Designing an antibody Fv against the MtaB N-terminal domain

A surface crowded with lysines and arginines, yet interrupted by acidic residues, exposed backbone and nonpolar patches, asks a binder to satisfy several kinds of chemistry at close quarters. That was the problem at this site on the MTTase N-terminal domain of MtaB, the threonylcarbamoyladenosine tRNA methylthiotransferase of Aquifex aeolicus. All structures and binding changes here were computed, not measured.

Target: MKVAFETLGCRMNQFDTDLLKNKFIQKGYEVVSFEDMADVYVINTCTVTVGGDRSSRQAIYQAKRRNPKAIVVATGCYAQVNPQELAKLKEVDLVVGNTHKSELLKILEEYLE

Starting Fv: VH: QVQLVQSGAEVKKPGASVKVSCKASGYTFTDYVMHWVRQAPGQGLEWMGYIVPKNGKTEYNQKFKDRVTMTRDTSTSTVYMELSSLRSEDTAVYYCARETRPEDPEGYWGQGTLVTVSS VL: DVVMTQSPLSLPVTLGQPASISCRSSQSLYKRYAPTQLHWFQQRPGQSPRRLIYKVSFRDSGVPDRFSGSGSGTDFTLKISRVEAEDVGVYYCSQDTHSPPTFGGGTKVEIK

This is the structural model for those sequences.
Amino acid sequence: MKVAFETLGCRMNQFDTDLLKNKFIQKGYEVVSFEDMADVYVINTCTVTVGGDRSSRQAIYQAKRRNPKAIVVATGCYAQVNPQELAKLKEVDLVVGNTHKSELLKILEEYLE
Amino acid sequence: QVQLVQSGAEVKKPGASVKVSCKASGYTFTDYVMHWVRQAPGQGLEWMGYIVPKNGKTEYNQKFKDRVTMTRDTSTSTVYMELSSLRSEDTAVYYCARETRPEDPEGYWGQGTLVTVSS
Amino acid sequence: DVVMTQSPLSLPVTLGQPASISCRSSQSLYKRYAPTQLHWFQQRPGQSPRRLIYKVSFRDSGVPDRFSGSGSGTDFTLKISRVEAEDVGVYYCSQDTHSPPTFGGGTKVEIK
Repeated sequence: MKVAFETLGCRMNQFDTDLLKNKFIQKGYEVVSFEDMADVYVINTCTVTVGGDRSSRQAIYQAKRRNPKAIVVATGCYAQVNPQELAKLKEVDLVVGNTHKSELLKILEEYLE
Repeated sequence: QVQLVQSGAEVKKPGASVKVSCKASGYTFTDYVMHWVRQAPGQGLEWMGYIVPKNGKTEYNQKFKDRVTMTRDTSTSTVYMELSSLRSEDTAVYYCARETRPEDPEGYWGQGTLVTVSS
Repeated sequence: DVVMTQSPLSLPVTLGQPASISCRSSQSLYKRYAPTQLHWFQQRPGQSPRRLIYKVSFRDSGVPDRFSGSGSGTDFTLKISRVEAEDVGVYYCSQDTHSPPTFGGGTKVEIK
């Protein structure tokens, strides 16, 4: 399976994204660029401002445009604070807040079963 | 303006095959998954499978996997559903339906194609 | 396969009155951290089906706010707050939480 990561709005999450990538690689996923076709897109949303909200929606939309059957996982600050607004987006398959980000791979694999 | 136009009604005998076409226009054909759903007379809806026009990937309902084939022709923006070894219980209206996306949230279904299987 | 059971099968209603349609799944449509993929479709006489509600409670574009959806687990409901003449047709629930996607048997709404 191929997985792509996109981190929006803040650099403080880059370390967390690198840790997630390593967990996915250890489980046998191929990490690809966000601009590539992937089976899973993990989008880290770091802000609820108007600019950040548009960027998050655009990234989610582009992921499904690249692969209409991909699993789109929204995580980060916005997923933590207002998960229902992300759930409303038709493209979003999983909403995982910051407090559960370390379990994201486990949650994804349970979803796939 | 998005349109899904299906081929006309067909009458078939048991054991024959039918191939229904669905021509898409008014949008980027390769960007949207296409589903096939059927409806027997007086019955509910039954999902048959989907095709991804970009790469031709398919997934079929196990009920039909040995008898259904879905293909596409990107040069004509057309998807096809072929059902073989027809039985009388395959008499139904067959619909193509485009999967929705956020930039185009409207659901689009073809007009339906009646396939009648009778001896 | 997940069996979706609708009730009632036929629902005669008076114009301007509320209507309620029930949908029950044979297994839970709950998955942790995932929106429940329970949807409602309307099929007007002689027309193709149209999705009204997705993910239990979200209205599709152009769907009047007199339509609302609710529920969780195995029990789901579509409500029409005030039935209008254009609401005549057959209503289907569907699930896409479990493969394959499956539909309910339908509820026919008629004006009496």

Numbering is sequential along each chain, with no antibody scheme. Binder residues are marked heavy or light, and all others belong to the target.

In silico, the heavy Glu103→Asp variant's affinity improved over the starting design. The CDR-H3 glutamate had sat near target Glu91, whereas the shorter aspartate had no lasting contact, which probably eased repulsion. Heavy Arg101 gained a backbone hydrogen bond to Lys90, although heavy Glu99 lost its salt bridge to Lys69. This variant became the baseline, the design on which further mutations were made.

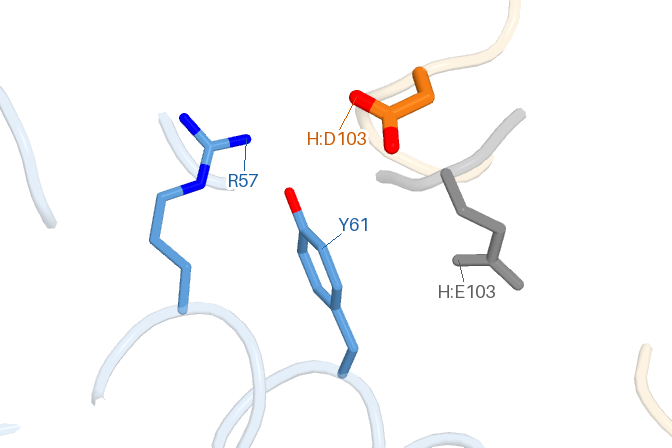
Heavy Glu103→Asp near target Arg57 and Tyr61, with the old binder overlaid on the new pose, the old side chain gray, the new orange and the target blue. The close-ups each come from a single predicted structure, whose polar contacts are dashed; only those that persist from model to model count as bonds in the text.

Introducing heavy Val33→Ile + heavy Asp103→Ala + light Phe58→Gln sharply lowered predicted affinity. Heavy Val33 had rested against Pro68, and light Phe58 against Ala87 and Lys88. The variant could not be placed reliably, so lost aromatic packing was only one possible cause.

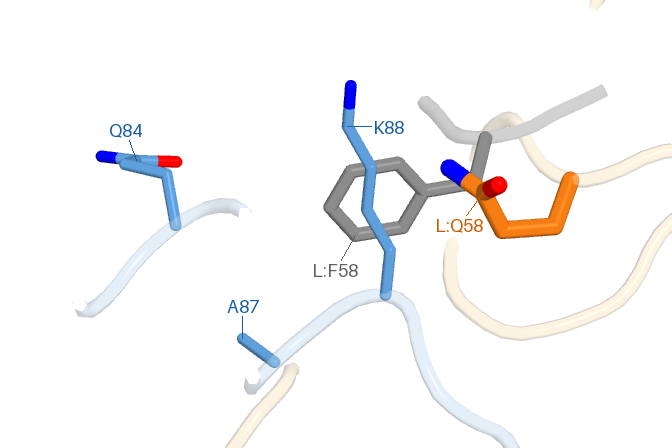
Light Phe58→Gln beside target Gln84, Ala87 and Lys88.

For light Tyr33→Val + light Lys55→Phe, modelled binding deteriorated greatly. The CDR-L1 tyrosine had paired backbones with Val95, lain against Val96, His100 and Ile107, and hydrogen-bonded to His100. The CDR-L2 lysine had donated hydrogen bonds to the backbone of Ala87, Leu89 and Val92, which a phenyl ring cannot do. No dependable pose emerged, and either mutation could have been responsible.

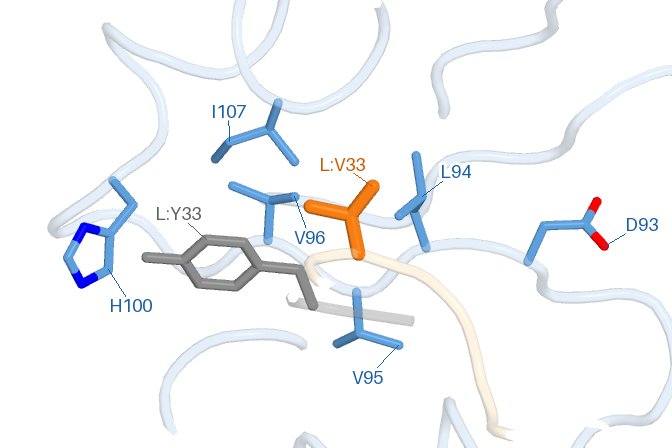
Light Tyr33→Val, overlaid on the earlier pose, with target Val95, Val96, His100 and Ile107.

The computed affinity of heavy Lys54→Asp + heavy Glu99→Trp fell far below the baseline, and its binding geometry was uncertain. Aspartate could not replace the lysine's hydrogen bond to the Arg65 backbone, and tryptophan may have been too bulky where glutamate had only grazed Pro68.

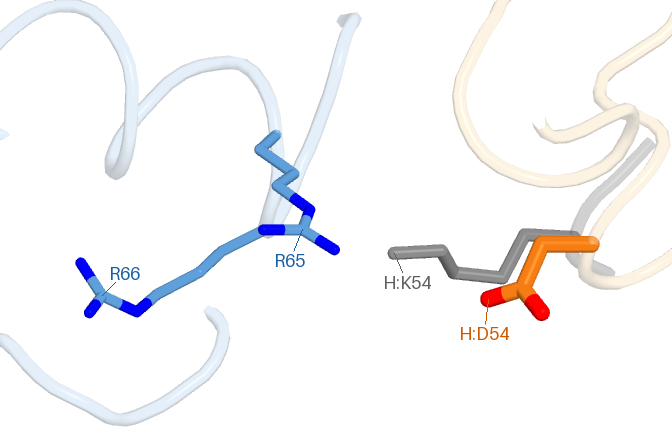
Heavy Lys54→Asp, overlaid on the earlier pose, with target Arg65 and Arg66.

Introducing heavy Pro102→Ser + light Pro35→Val greatly raised predicted affinity. Heavy Pro102 had simply leaned on Tyr61 and Glu91. Serine kept the Tyr61 contact and hydrogen-bonded to the Lys90 backbone and to Glu91, the latter through both backbone and side chain. Light Val35 still met Ala87 and added a backbone hydrogen bond with Asp93. Replacing proline frees a backbone NH, which plausibly helped at either site. Both mutations entered the baseline.

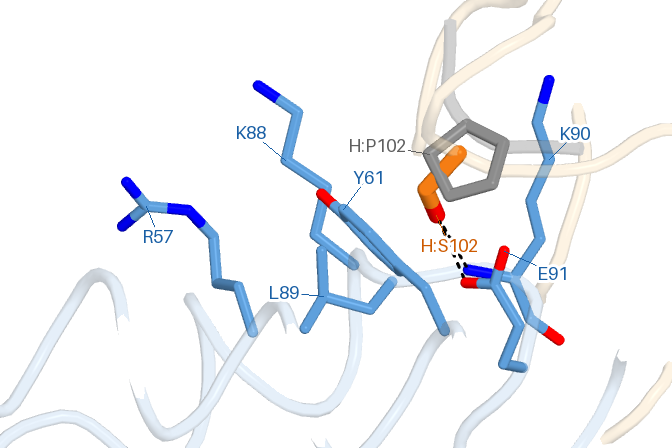
Heavy Pro102→Ser with target Tyr61, Leu89, Lys90 and Glu91.

With heavy Lys54→Trp + heavy Pro105→Glu + light Asp60→Tyr, modelled binding deteriorated. Tryptophan traded a hydrogen bond to the Arg65 backbone for packing, and tyrosine did likewise with a salt bridge to Lys90. Heavy Glu105 lost the proline's backbone hydrogen bond to Lys90. A new salt bridge from heavy Glu59 to Lys69 apparently did not compensate.

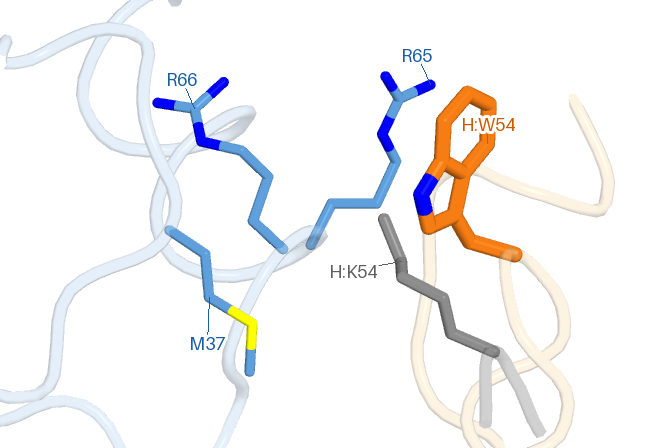
Heavy Lys54→Trp near target Met37, Arg65 and Arg66.

In silico, the affinity of heavy Asp103→Glu + light Tyr33→Phe + light Val35→Pro improved over the baseline. Heavy Asp103 had by now come to touch Tyr61 and pair with Arg65, but lay near Glu91. Glutamate kept both contacts without that like-charge approach, suggesting that carboxylate placement mattered more than length itself. Light Phe33 retained the tyrosine's packing and backbone pairing without its His100 hydrogen bond, while light Pro35 gave up the bond to Asp93. Their separate effects were unresolved, and all three were carried forward.

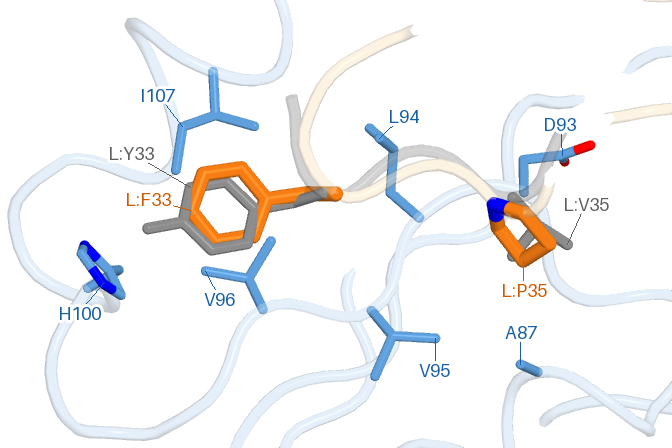
Light Tyr33→Phe + light Val35→Pro with target Ala87, Asp93, Val95, Val96, His100 and Ile107.

Introducing heavy Tyr50→Leu + heavy Lys54→Asn + heavy Glu103→Gln left predicted affinity about the same. Packing against Lys69 dwindled, and both the hydrogen bond and the salt bridge to Arg65 disappeared. New salt bridges, from heavy Glu59 to Lys69 and light Arg32 to Glu110, may have offset this. The baseline was retained.

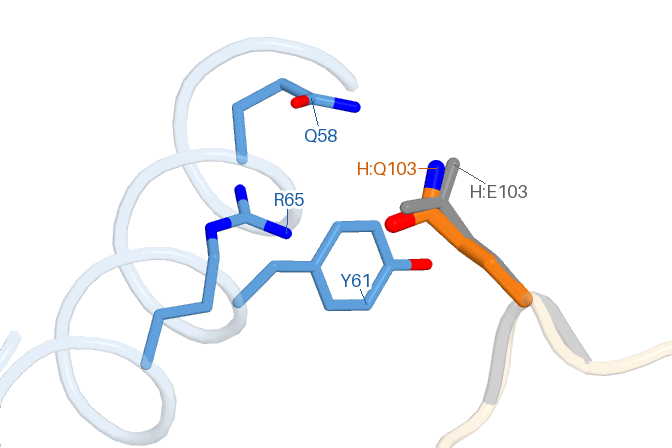
Heavy Glu103→Gln near target Gln58, Tyr61 and Arg65.

For heavy Tyr50→Arg + light Tyr54→Arg, computed binding deteriorated steeply. Heavy Tyr50 had lain along Lys69, while light Tyr54, a framework residue, had contacted Lys88 and Lys90 and hydrogen-bonded to the Lys88 backbone. Neither arginine held a contact, plausibly because these lysines repelled them.

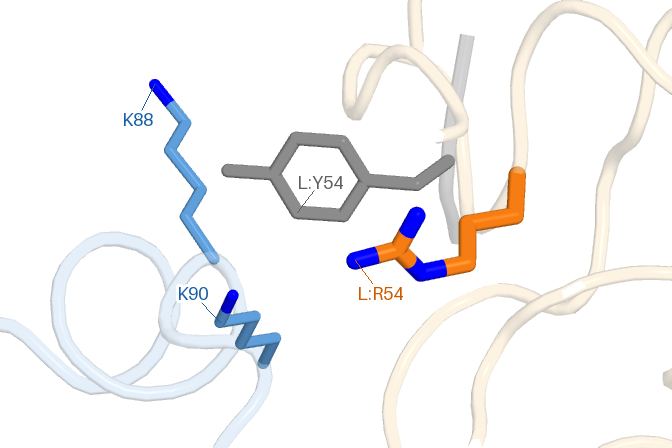
Light Tyr54→Arg beside target Lys88 and Lys90.

The heavy Val52→Ile variant's modelled affinity was on par with the baseline. The larger CDR-H2 side chain reached Pro68 as well as Lys69, but the extra contact brought no clear benefit and the mutation was not kept.

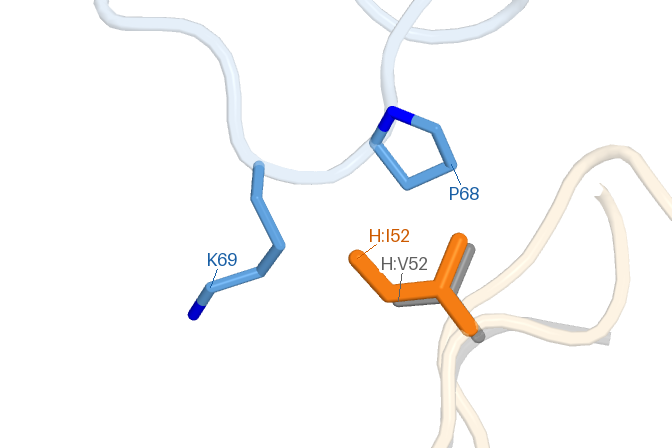
Heavy Val52→Ile with target Pro68 and Lys69.

Introducing heavy Ser102→Arg + light Lys31→Ile lowered predicted affinity. Arginine preserved the Tyr61 contact and the backbone bond to Glu91 but lost serine's other hydrogen bonds, suggesting that a small hydroxyl suited this loop better. Neighbouring heavy Glu103 also let go of Tyr61 and Arg65. Isoleucine only brushed Tyr111, which the lysine had both packed against and hydrogen-bonded.

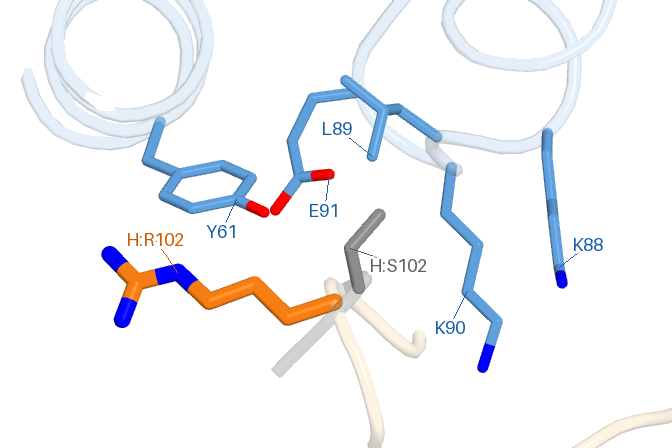
Heavy Ser102→Arg with target Tyr61, Leu89, Lys90 and Glu91.

With heavy Arg101→Asn + light Phe58→Thr, modelled binding became much weaker. The arginine had stretched across Lys64 and Glu91, and the phenylalanine had covered Ala87 and Lys88. Both shorter replacements made only glancing contact, the pose shifted, and heavy Ser102 lost its bond to Lys90. One or both large side chains may have braced the interface.

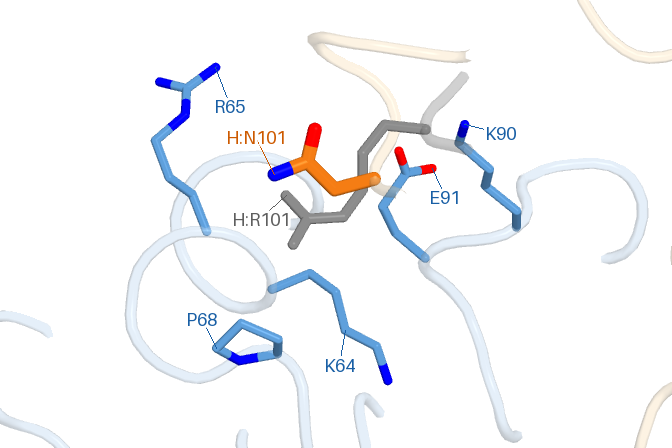
Heavy Arg101→Asn among target Lys64, Arg65, Pro68, Lys90 and Glu91.

In silico, the affinity of heavy Asp104→Ala + light Phe33→Met + light Pro35→Arg dropped far below the baseline. Heavy Asp104 had scarcely reached Lys90, whereas the light mutations removed the ring lying on Val96, His100 and Ile107 and put a long cation beside Ala87. Disruption of CDR-L1 was plausible, but there was no trustworthy pose to confirm it.

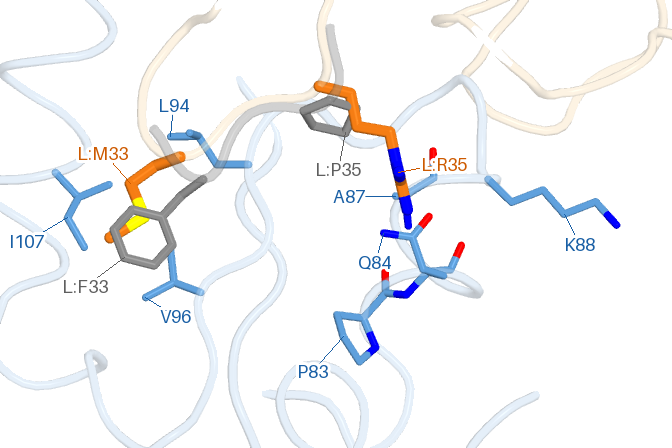
Light Phe33→Met + light Pro35→Arg, overlaid on the earlier pose, with target Ala87, Lys88, Val96 and Ile107.

Introducing heavy Asp31→Leu + heavy Arg101→Leu + light Tyr54→Gly lowered computed affinity. Heavy position 31 stayed peripheral, and heavy Leu101 touched Glu91 but no longer Lys64. Glycine removed all of the tyrosine's contacts with Lys88 and Lys90, so reduced coverage of the target's lysines was a likely contributor.

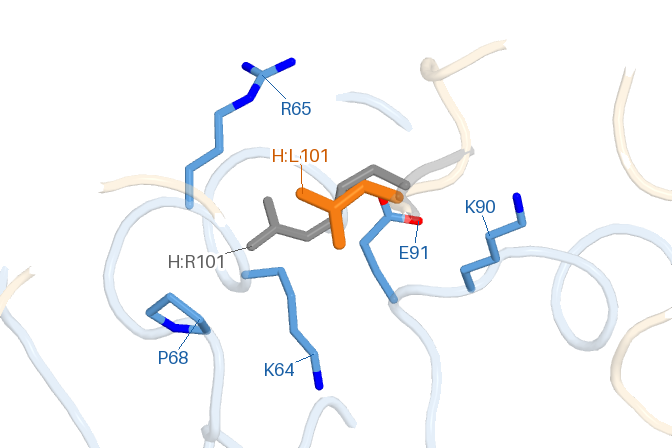
Heavy Arg101→Leu among target Lys64, Arg65, Pro68, Lys90 and Glu91.

For light Arg32→Val + light Lys55→Phe, predicted binding deteriorated severely, leaving no well-defined complex. The arginine had only skimmed Leu94, His100 and Ile107. Both variants carrying light Phe55 had fared alike, which pointed to the lysine's lost hydrogen bonds to the target backbone, though that mutation was never tested alone.

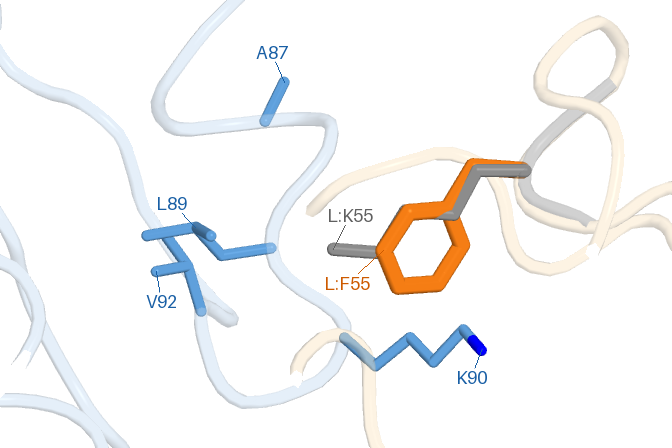
Light Lys55→Phe, overlaid on the earlier pose, with target Ala87, Leu89, Lys90 and Val92.

The modelled affinity of heavy Tyr50→Met + light Asp60→Gly roughly matched the baseline. Methionine took over the packing against Lys69. Glycine gave up the salt bridge to Lys90, but heavy Glu106 formed one instead, perhaps masking the loss. Neither mutation was adopted.

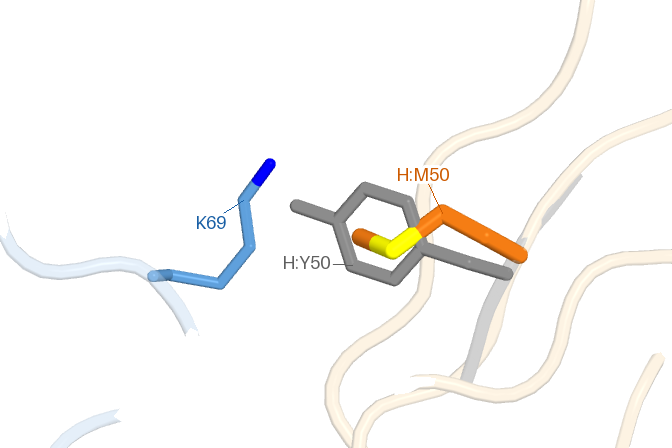
Heavy Tyr50→Met beside target Lys69.

Introducing light Lys55→Arg kept predicted affinity about level. Arginine preserved the hydrogen bonds to the backbone of Ala87, Leu89 and Val92 and added one to Lys90, consistent with this site accepting either cationic donor. Light Lys31 lost its bond to Tyr111, and the baseline stood.

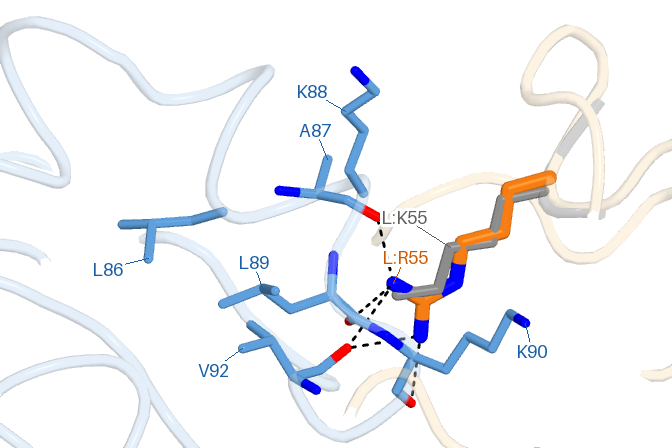
Light Lys55→Arg with target Ala87, Leu89, Lys90 and Val92.

The best design overall came from heavy Asp103→Glu + light Tyr33→Phe + light Val35→Pro, and was predicted to bind far better than the start. Because two of those mutations were reversions, it differed from the starting Fv only by heavy Pro102→Ser + light Tyr33→Phe.

Final Fv: VH: QVQLVQSGAEVKKPGASVKVSCKASGYTFTDYVMHWVRQAPGQGLEWMGYIVPKNGKTEYNQKFKDRVTMTRDTSTSTVYMELSSLRSEDTAVYYCARETRSEDPEGYWGQGTLVTVSS VL: DVVMTQSPLSLPVTLGQPASISCRSSQSLYKRFAPTQLHWFQQRPGQSPRRLIYKVSFRDSGVPDRFSGSGSGTDFTLKISRVEAEDVGVYYCSQDTHSPPTFGGGTKVEIK

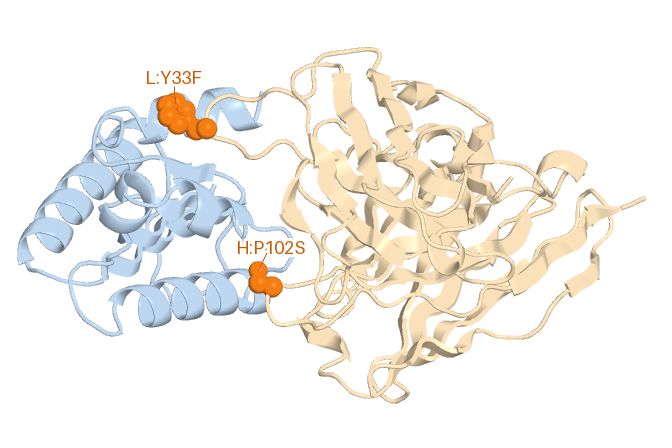
The whole final complex, with the target pale blue, the binder pale orange and side chains that differ from the start as orange spheres.

Overall, the predictions favored a binder that hydrogen-bonded to the target's exposed backbone from Ala87 to Val92, using a small hydroxyl at heavy 102 and lysine or arginine at light 55. They favored aromatic rings at light 33, against Val96, His100 and Ile107, and at light 54 and 58, over Ala87, Lys88 and Lys90, along with a long arginine at heavy 101. An acid at heavy 103 appeared best kept clear of Glu91, while heavy 50 tolerated leucine or methionine, heavy 52 tolerated isoleucine, and individual salt bridges seemed replaceable. They disfavored arginine at heavy 50 and light 54, facing target lysines, as well as shrinking the large packing residues or swapping hydrogen-bond donors for hydrophobic bulk. Most of these preferences were inferred from mutations made in combination.